Client: A phenylalanine sits on the sheet of my target, a DUF3081 domain-containing protein, with histidines and glutamates nearby.

The target is: MKSKTYDIINQLLLEYETGVRKNDDITIHEVIGLHEEKGVIFGALEVEYNDYCYLIHFEIGNRWVFPSKNDIKEIENTLFNIIDEEIKKHFKN

My starting minibinder is: MRDEVDELLDLIRELISSFVKSSRISFKDIKKLFKDLWNMMVDFLEELYEEFDDDDDERRDLFREVYREMKDEFDKAGLTKFPKKKLKRR

Structure prediction before any mutation:
């Protein structure tokens, strides 16, 4: 019971984990887990930002009913904004 | 069902607490614990829900509660942020 959005996120994360796709600031070292429950995709990652590695959890709401190719970039941007927000939770204000 | 989820939460807390009491904890060991707990959570909750005709919203919300607690326990134990171990500094 995996959504098309789940498949897109899974593929994106694998591409970042293997280095086929790169982000300027965040390196994904390992996708620890990815799981979908009704309308929400949950993930666990090892990531690197600056001089630190982090173990993070994220959740992303699936608002893409039938994602098109144009939606893939929006999904990617949303995913990395959430990952960035989770990393920043380890920064004190 | 609530009782079983509470037991899972207690187990997660106990495993992390026992792990932290160990000496000689490497990042590799911490990541393995993190991954093992993730898999245990997924497997346990999927098995639990397969036995009941369930409300998909309730299933999602219980999953969110457990994963959030796992995250909180790792954060409390100081197991989620580490200096990068590279030889770039000279």
């Amino acid at each position: 019971m995996k959504s098309k959005t789940y498949d897109i996120i899974n593929q994106l994360l694998l591409e970042y984990e293997t280095g086929v796709r790169k982000n300027d600031d965040i390196t994904i070292h390992e996708v620890i887990g990815l799981h979908e429950e009704k309308g929400v995709i949950f993930g666990a990652l090892e990531v690197e930002y600056n001089d630190y590695c982090y173990l993070i959890h994220f959740e992303i709401g699936n608002r893409w009913v039938f994602p098109s190719k144009n939606d893939i970039k929006e999904i990617e941007n949303t995913l990395f904004n959430i990952i960035d927000e989770e990393i920043k939770k380890h920064f004190k204000n | 069902m609530r009782d079983e989820v509470d037991e899972l939460l207690d187990l997660i807390r106990e495993l992390i607490s026992s792990f932290v009491k160990s000496s000689r904890i490497s990042f590799k060991d911490i990541k393995k614990l993190f991954k093992d707990l993730w898999n245990m959570m997924v497997d346990f909750l999927e098995e639990l829900y397969e036995e009941f005709d369930d409300d998909d919203d309730e299933r999602r919300d219980l999953f969110r509660e457990v994963y959030r607690e796992m995250k909180d326990e790792f954060d409390k134990a100081g197991l989620t942020k580490f200096p990068k171990k590279k030889l770039k500094r000279r």

How do they meet?

Consultant: The binder's second and third helices cover the sheet around the target's Phe42, and a short binder strand pairs with its edge. All structures and binding effects here are computed, not measured.

Client: What about changing the binder's lysine 31 to tyrosine and lysine 35 to asparagine?

Consultant: The modelled interface deteriorates sharply. Both second-helix lysines form salt bridges with the target's Glu30, and Lys31 also with Glu46. The neutral replacements lose these, and the binder shifts.

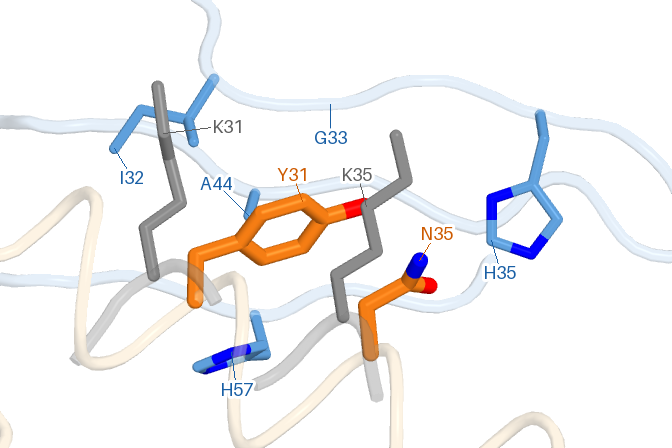
Lysine 31 to tyrosine and lysine 35 to asparagine near target Ile32 and Ala44, old binder overlaid on the new pose (old side chains gray, new orange, target blue). Each close-up shows one of several predicted models, with close polar atoms joined by dashes; some don't hold up in repeat predictions, and the text doesn't count them.

Client: Tyrosine 67 to histidine?

Consultant: This is predicted to bind better and becomes the parent sequence. The smaller ring, on the third helix, still touches the target's Phe42 and His57 and trades contact with Glu59 for a hydrogen bond to Phe58's backbone, which may explain the gain.

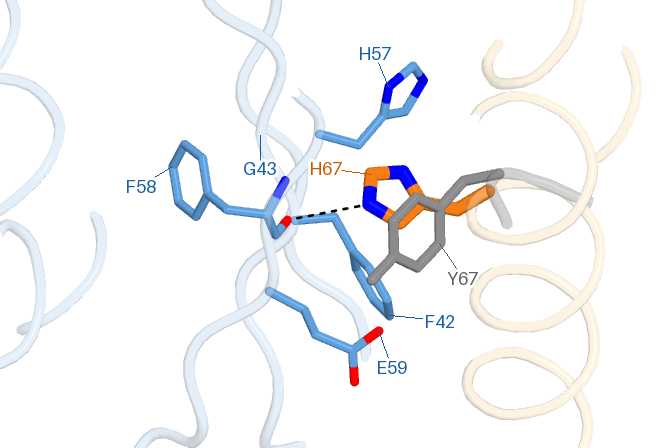
Tyrosine 67 to histidine beside target Phe42, His57 and Phe58.

Client: Lysine 71 to leucine and threonine 80 to phenylalanine?

Consultant: That mutant falls far behind in the prediction. It loses a salt bridge to the target's Glu86 and hydrogen bonds to His90 and, from binder His67, to Phe58. Either edit could be responsible.

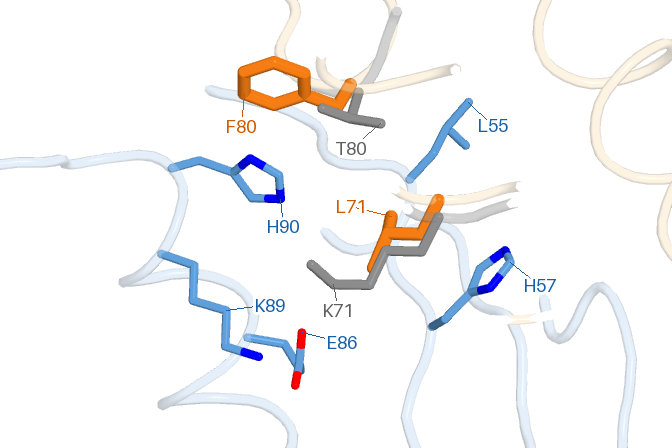
Lysine 71 to leucine and threonine 80 to phenylalanine near target Glu86 and His90.

Client: Phenylalanine 27 to tryptophan, lysine 35 to arginine, aspartate 75 to threonine and phenylalanine 82 to isoleucine?

Consultant: The modelled interface improves, and all four carry forward. Tryptophan's larger ring spans the target's Cys53 to Leu55, and its NH can supply the new hydrogen bond to Glu46. Arginine and isoleucine preserve existing contacts, while threonine loses a hydrogen bond to target His90. No edit earns the credit alone.

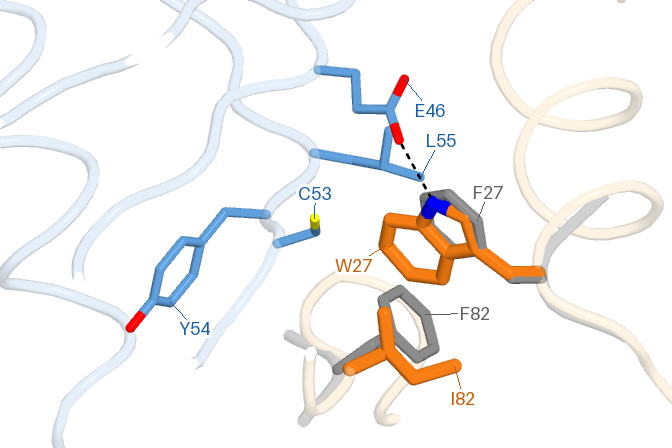
Phenylalanine 27 to tryptophan and phenylalanine 82 to isoleucine beside target Glu46, Cys53 and Leu55.

Client: Lysine 81 to glutamine?

Consultant: Predicted binding barely changes, so the parent sequence stays. This strand position still lies against the target's Tyr52 and Tyr54, suggesting its charge is dispensable.

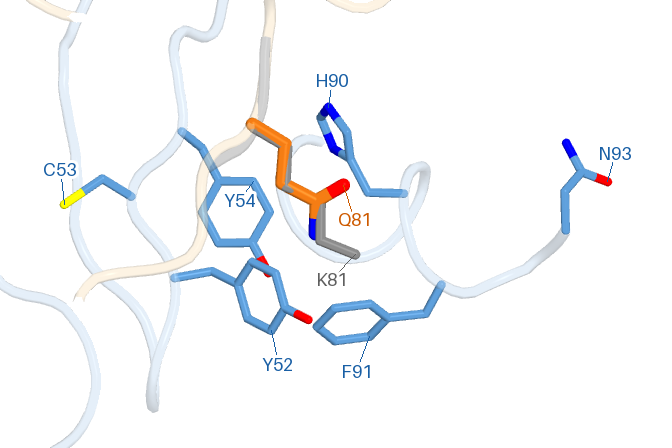
Lysine 81 to glutamine beside target Tyr52, Tyr54 and His90.

Client: Arginine 35 to tyrosine, aspartate 56 to asparagine, arginine 68 to phenylalanine and lysine 81 to threonine?

Consultant: This is a poorer predicted binder. Removing the arginines costs salt bridges to the target's Glu30 and Glu59, a plausible cause. Asparagine lets go of target Lys38, while threonine retains both tyrosine contacts.

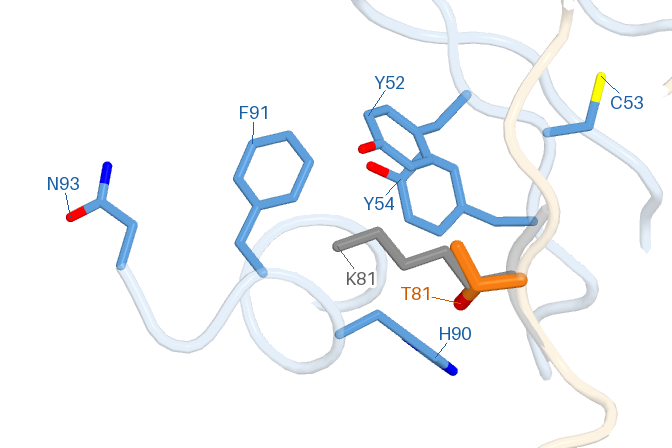
Lysine 81 to threonine beside target Tyr52 and Tyr54.

Client: Tryptophan 38 to serine, arginine 64 to leucine, proline 83 to tryptophan and lysine 84 to arginine?

Consultant: The combination is computed to be strongly unfavorable. Tryptophan 38 covers the target's Gly33, Gly43 and Ala44, whose tiny side chains leave room that serine cannot fill. Salt bridges to target Glu59 and Glu48 also vanish, so the blame may be shared.

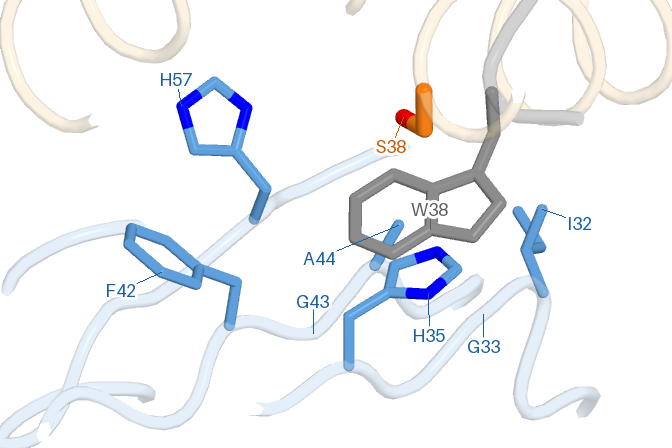
Tryptophan 38 to serine over target Gly33, Phe42 and Gly43.

Client: Arginine 64 to proline and leucine 87 to alanine?

Consultant: It is predicted to bind worse. Alanine still touches the target's Cys53. Proline drops the Glu59 salt bridge and may distort the third helix, where neighboring residues lose contacts with target Glu37 and Lys38.

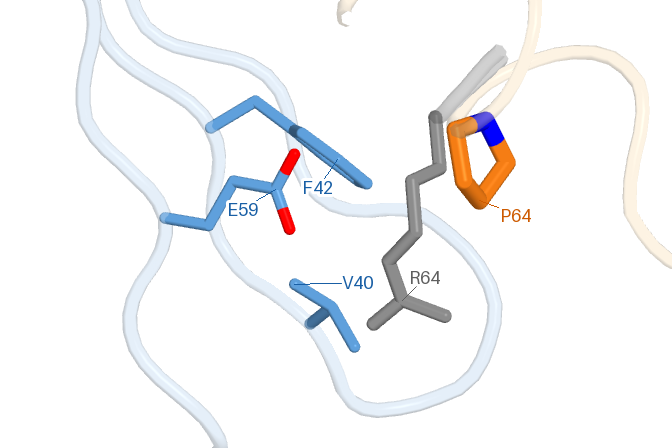
Arginine 64 to proline near target Phe42 and Glu59.

Client: Phenylalanine 34 to alanine and methionine 70 to isoleucine?

Consultant: The pair comes out ahead in the prediction and joins the parent sequence. Alanine keeps only the target's Leu55, which binder Phe74 now reaches too, and isoleucine stays against target His57. Removing a ring may let the helices settle, though the contacts don't establish that.

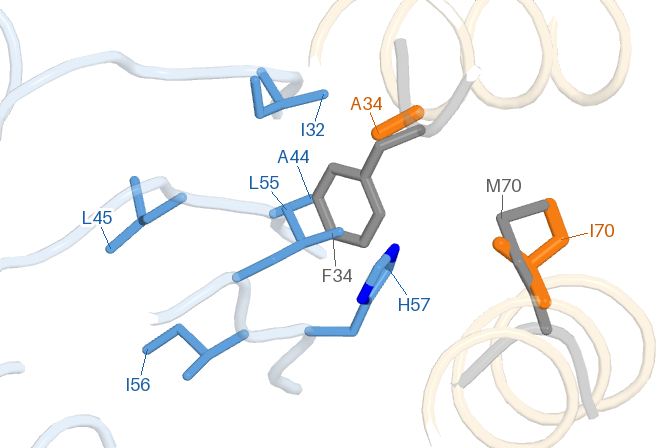
Phenylalanine 34 to alanine and methionine 70 to isoleucine near target Leu55 and His57.

Client: Lysine 31 to leucine, phenylalanine 63 to isoleucine, leucine 79 to isoleucine and isoleucine 82 to leucine?

Consultant: This mutant is a much poorer predicted binder. Position 63 loses the target's His35, and position 31 again loses its salt bridges to Glu30 and Glu46. That acidic pair probably favors a positive partner.

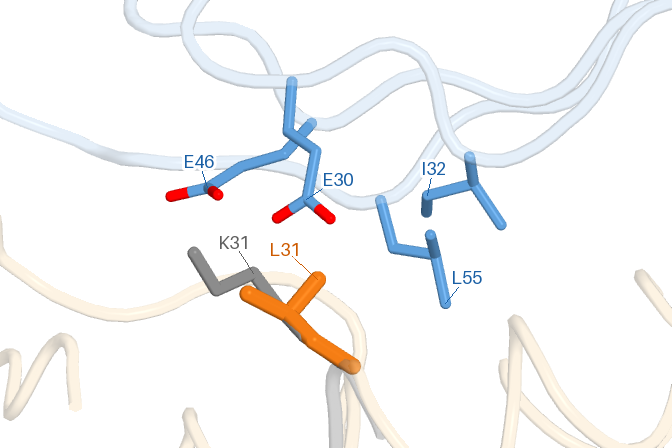
Lysine 31 to leucine beside target Glu30 and Glu46.

Client: Arginine 35 to aspartate, glutamate 46 to serine, aspartate 57 to glutamate and isoleucine 70 to valine?

Consultant: The modelled interface deteriorates badly. The binder shifts, and the edited positions lose nearly all their contacts. Charge reversal at 35 is a likely contributor, since the target's Glu30 would repel aspartate.

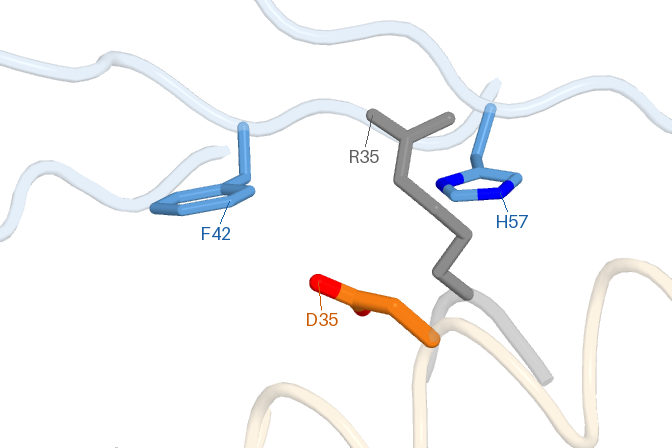
Arginine 35 to aspartate with target Phe42 and His57, old binder overlaid on the new pose.

Client: Aspartate 56 to alanine, histidine 67 to arginine, phenylalanine 74 to isoleucine and threonine 75 to leucine?

Consultant: These are computed to be unfavorable together. The new arginine pairs with the target's Glu59, but binder Arg68 loses that partner. Positions 34 and 74 also leave target Leu55, so thinner hydrophobic packing may contribute.

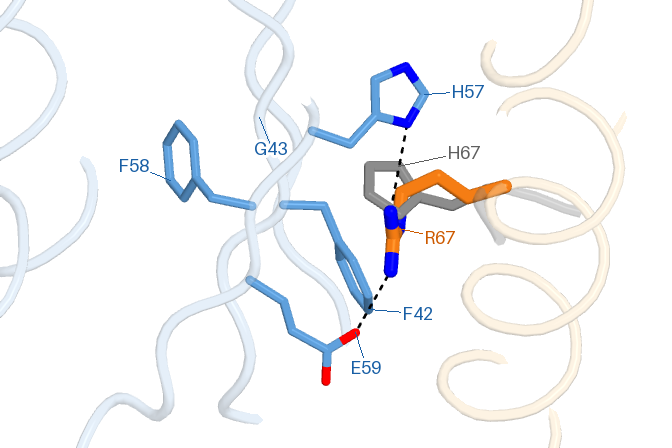
Histidine 67 to arginine beside target Phe42, His57 and Glu59.

Client: Tryptophan 27 to methionine, arginine 60 to asparagine, lysine 81 to threonine and proline 83 to tryptophan?

Consultant: It is predicted to bind far worse. Methionine only grazes the target's Glu46, giving up the ring's hydrogen bond and broad packing. Asparagine loses target Glu37 and Val40, and both strand edits lose Tyr52.

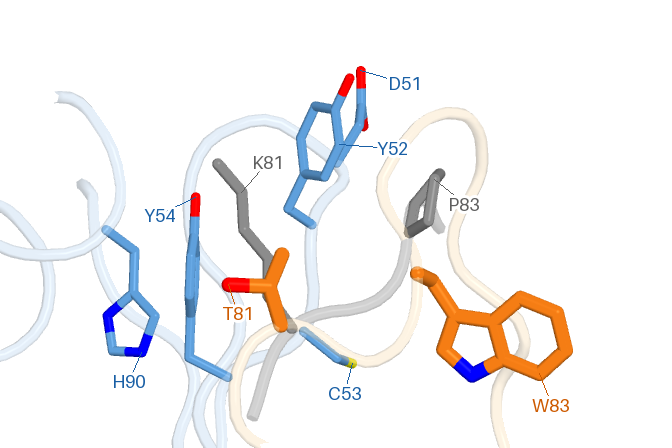
Lysine 81 to threonine and proline 83 to tryptophan near target Tyr52, Cys53 and Tyr54.

Client: Glutamate 50 to valine?

Consultant: The prediction is essentially unchanged. Neither side chain has a lasting contact with the target.

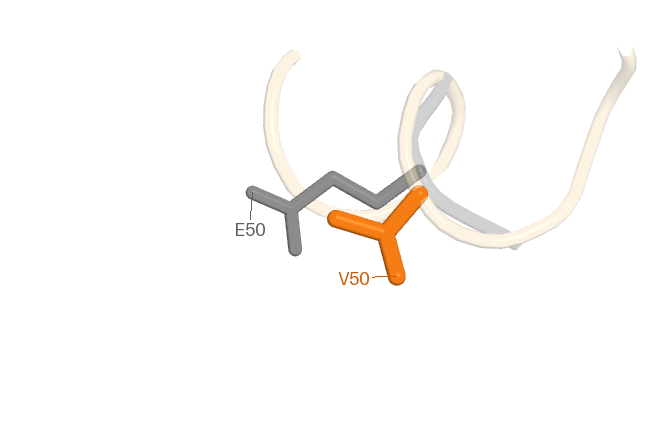
Glutamate 50 to valine, with no target residue close enough to draw.

Client: Tyrosine 49 to alanine?

Consultant: It comes out level in the prediction. The tyrosine only brushes the target's Glu37, so there seems little to lose.

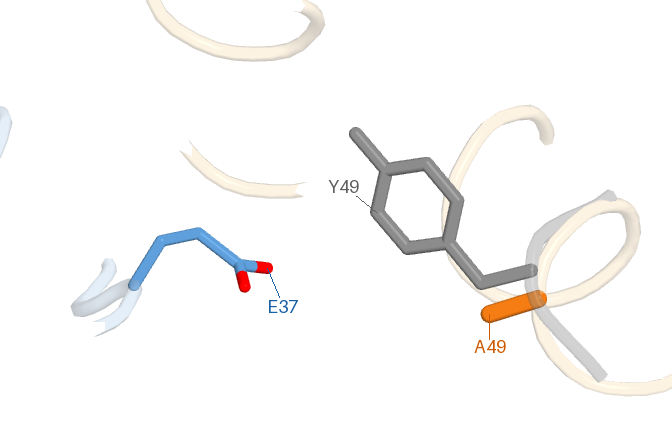
Tyrosine 49 to alanine near target Glu37.

Client: Threonine 80 to alanine?

Consultant: The modelled interface holds steady. This loop residue loses its hydrogen bond to the target's His90 but keeps the backbone bond to Leu55. The hydroxyl appears optional, so its loss alone hardly explains the earlier phenylalanine mutant.

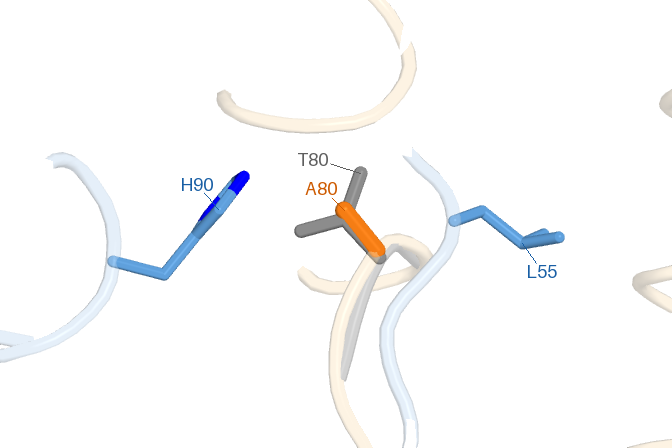
Threonine 80 to alanine beside target Leu55 and His90.

Client: Arginine 60 to glutamine and isoleucine 70 to phenylalanine?

Consultant: The mutant comes out behind in the prediction. Glutamine still reaches the target's Glu37 and Val40, and phenylalanine still meets His57, but binder Ala34 loses target Leu55. The contacts offer no clear explanation.

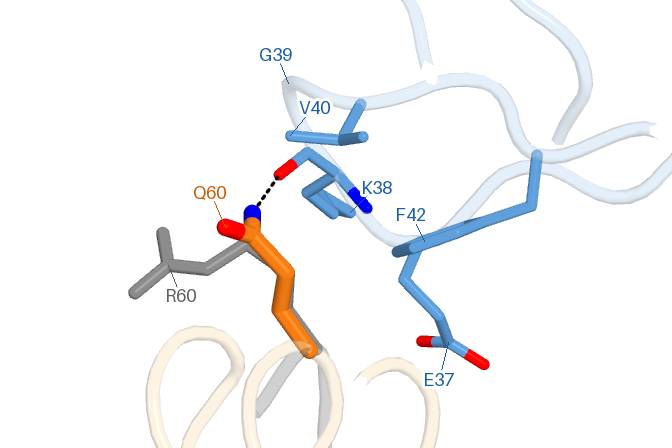
Arginine 60 to glutamine near target Glu37, Lys38 and Val40.

Client: Arginine 59 to glutamine with threonine 80 to alanine?

Consultant: Predicted binding is about the same. The salt bridge to the target's Glu37 goes, apparently at little cost, and binder Asp56 replaces Asp57 as the partner of target Lys38.

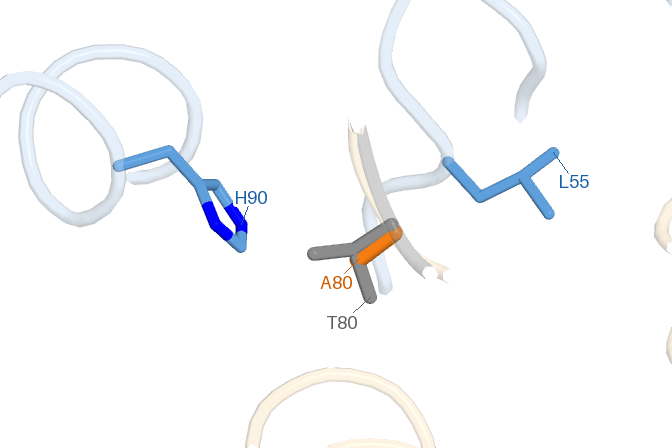
Threonine 80 to alanine near target Leu55 and His90.

Client: Tryptophan 38 to phenylalanine, aspartate 57 to lysine, arginine 64 to alanine and lysine 71 to alanine?

Consultant: Together they are computed to be neutral. Phenylalanine covers the same patch as tryptophan, and binder Asp56 again pairs with the target's Lys38. Salt bridges from 64 and 71 to target Glu59 and Glu86 look expendable, so their loss alone is unlikely to explain earlier setbacks.

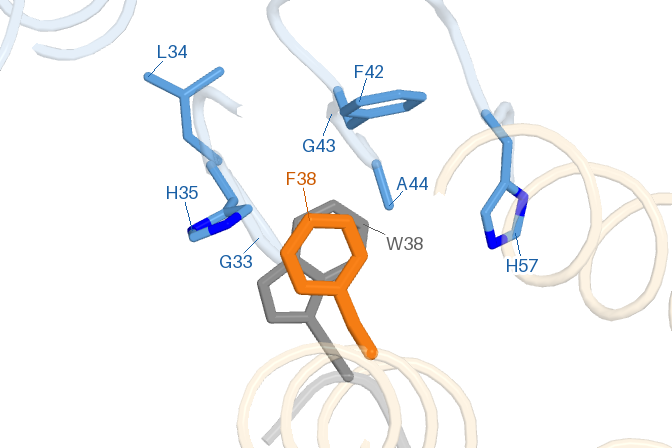
Tryptophan 38 to phenylalanine over target Gly33, Phe42 and Gly43.

Client: Which design leads overall?

Consultant: The parent sequence carrying Trp27, Ala34, Arg35, His67, Ile70, Thr75 and Ile82. It is a far better predicted binder than the start, with a confidently modelled interface.

Its sequence is: MRDEVDELLDLIRELISSFVKSSRISWKDIKKLARDLWNMMVDFLEELYEEFDDDDDERRDLFREVHREIKDEFTKAGLTKIPKKKLKRR

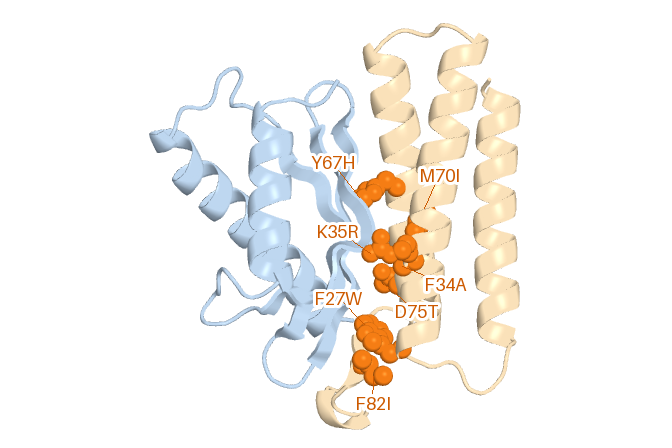
The final complex, target pale blue and binder pale orange, with side chains changed from the start as orange spheres.

Client: What does this target want from a binder?

Consultant: The predictions favor an aromatic ring at binder position 38, over the target's glycines and Phe42, and tryptophan at 27, between its Glu46 and Leu55. They favor positive side chains at 31 and 35, facing target Glu30, and histidine at 67, beside Phe42 and His57. Alanine at 34 works with isoleucine at 70, and the best design keeps backbone pairing from 80 to 84 along the sheet's edge.

Most of this comes from grouped edits, so individual roles are inferred. Binder positions 49, 50 and 59 look tolerant. The predictions argue against removing the positive charge at 31 or 35, a tiny residue at 38, proline in the third helix, and possibly bulky rings at 70, 80 or 83.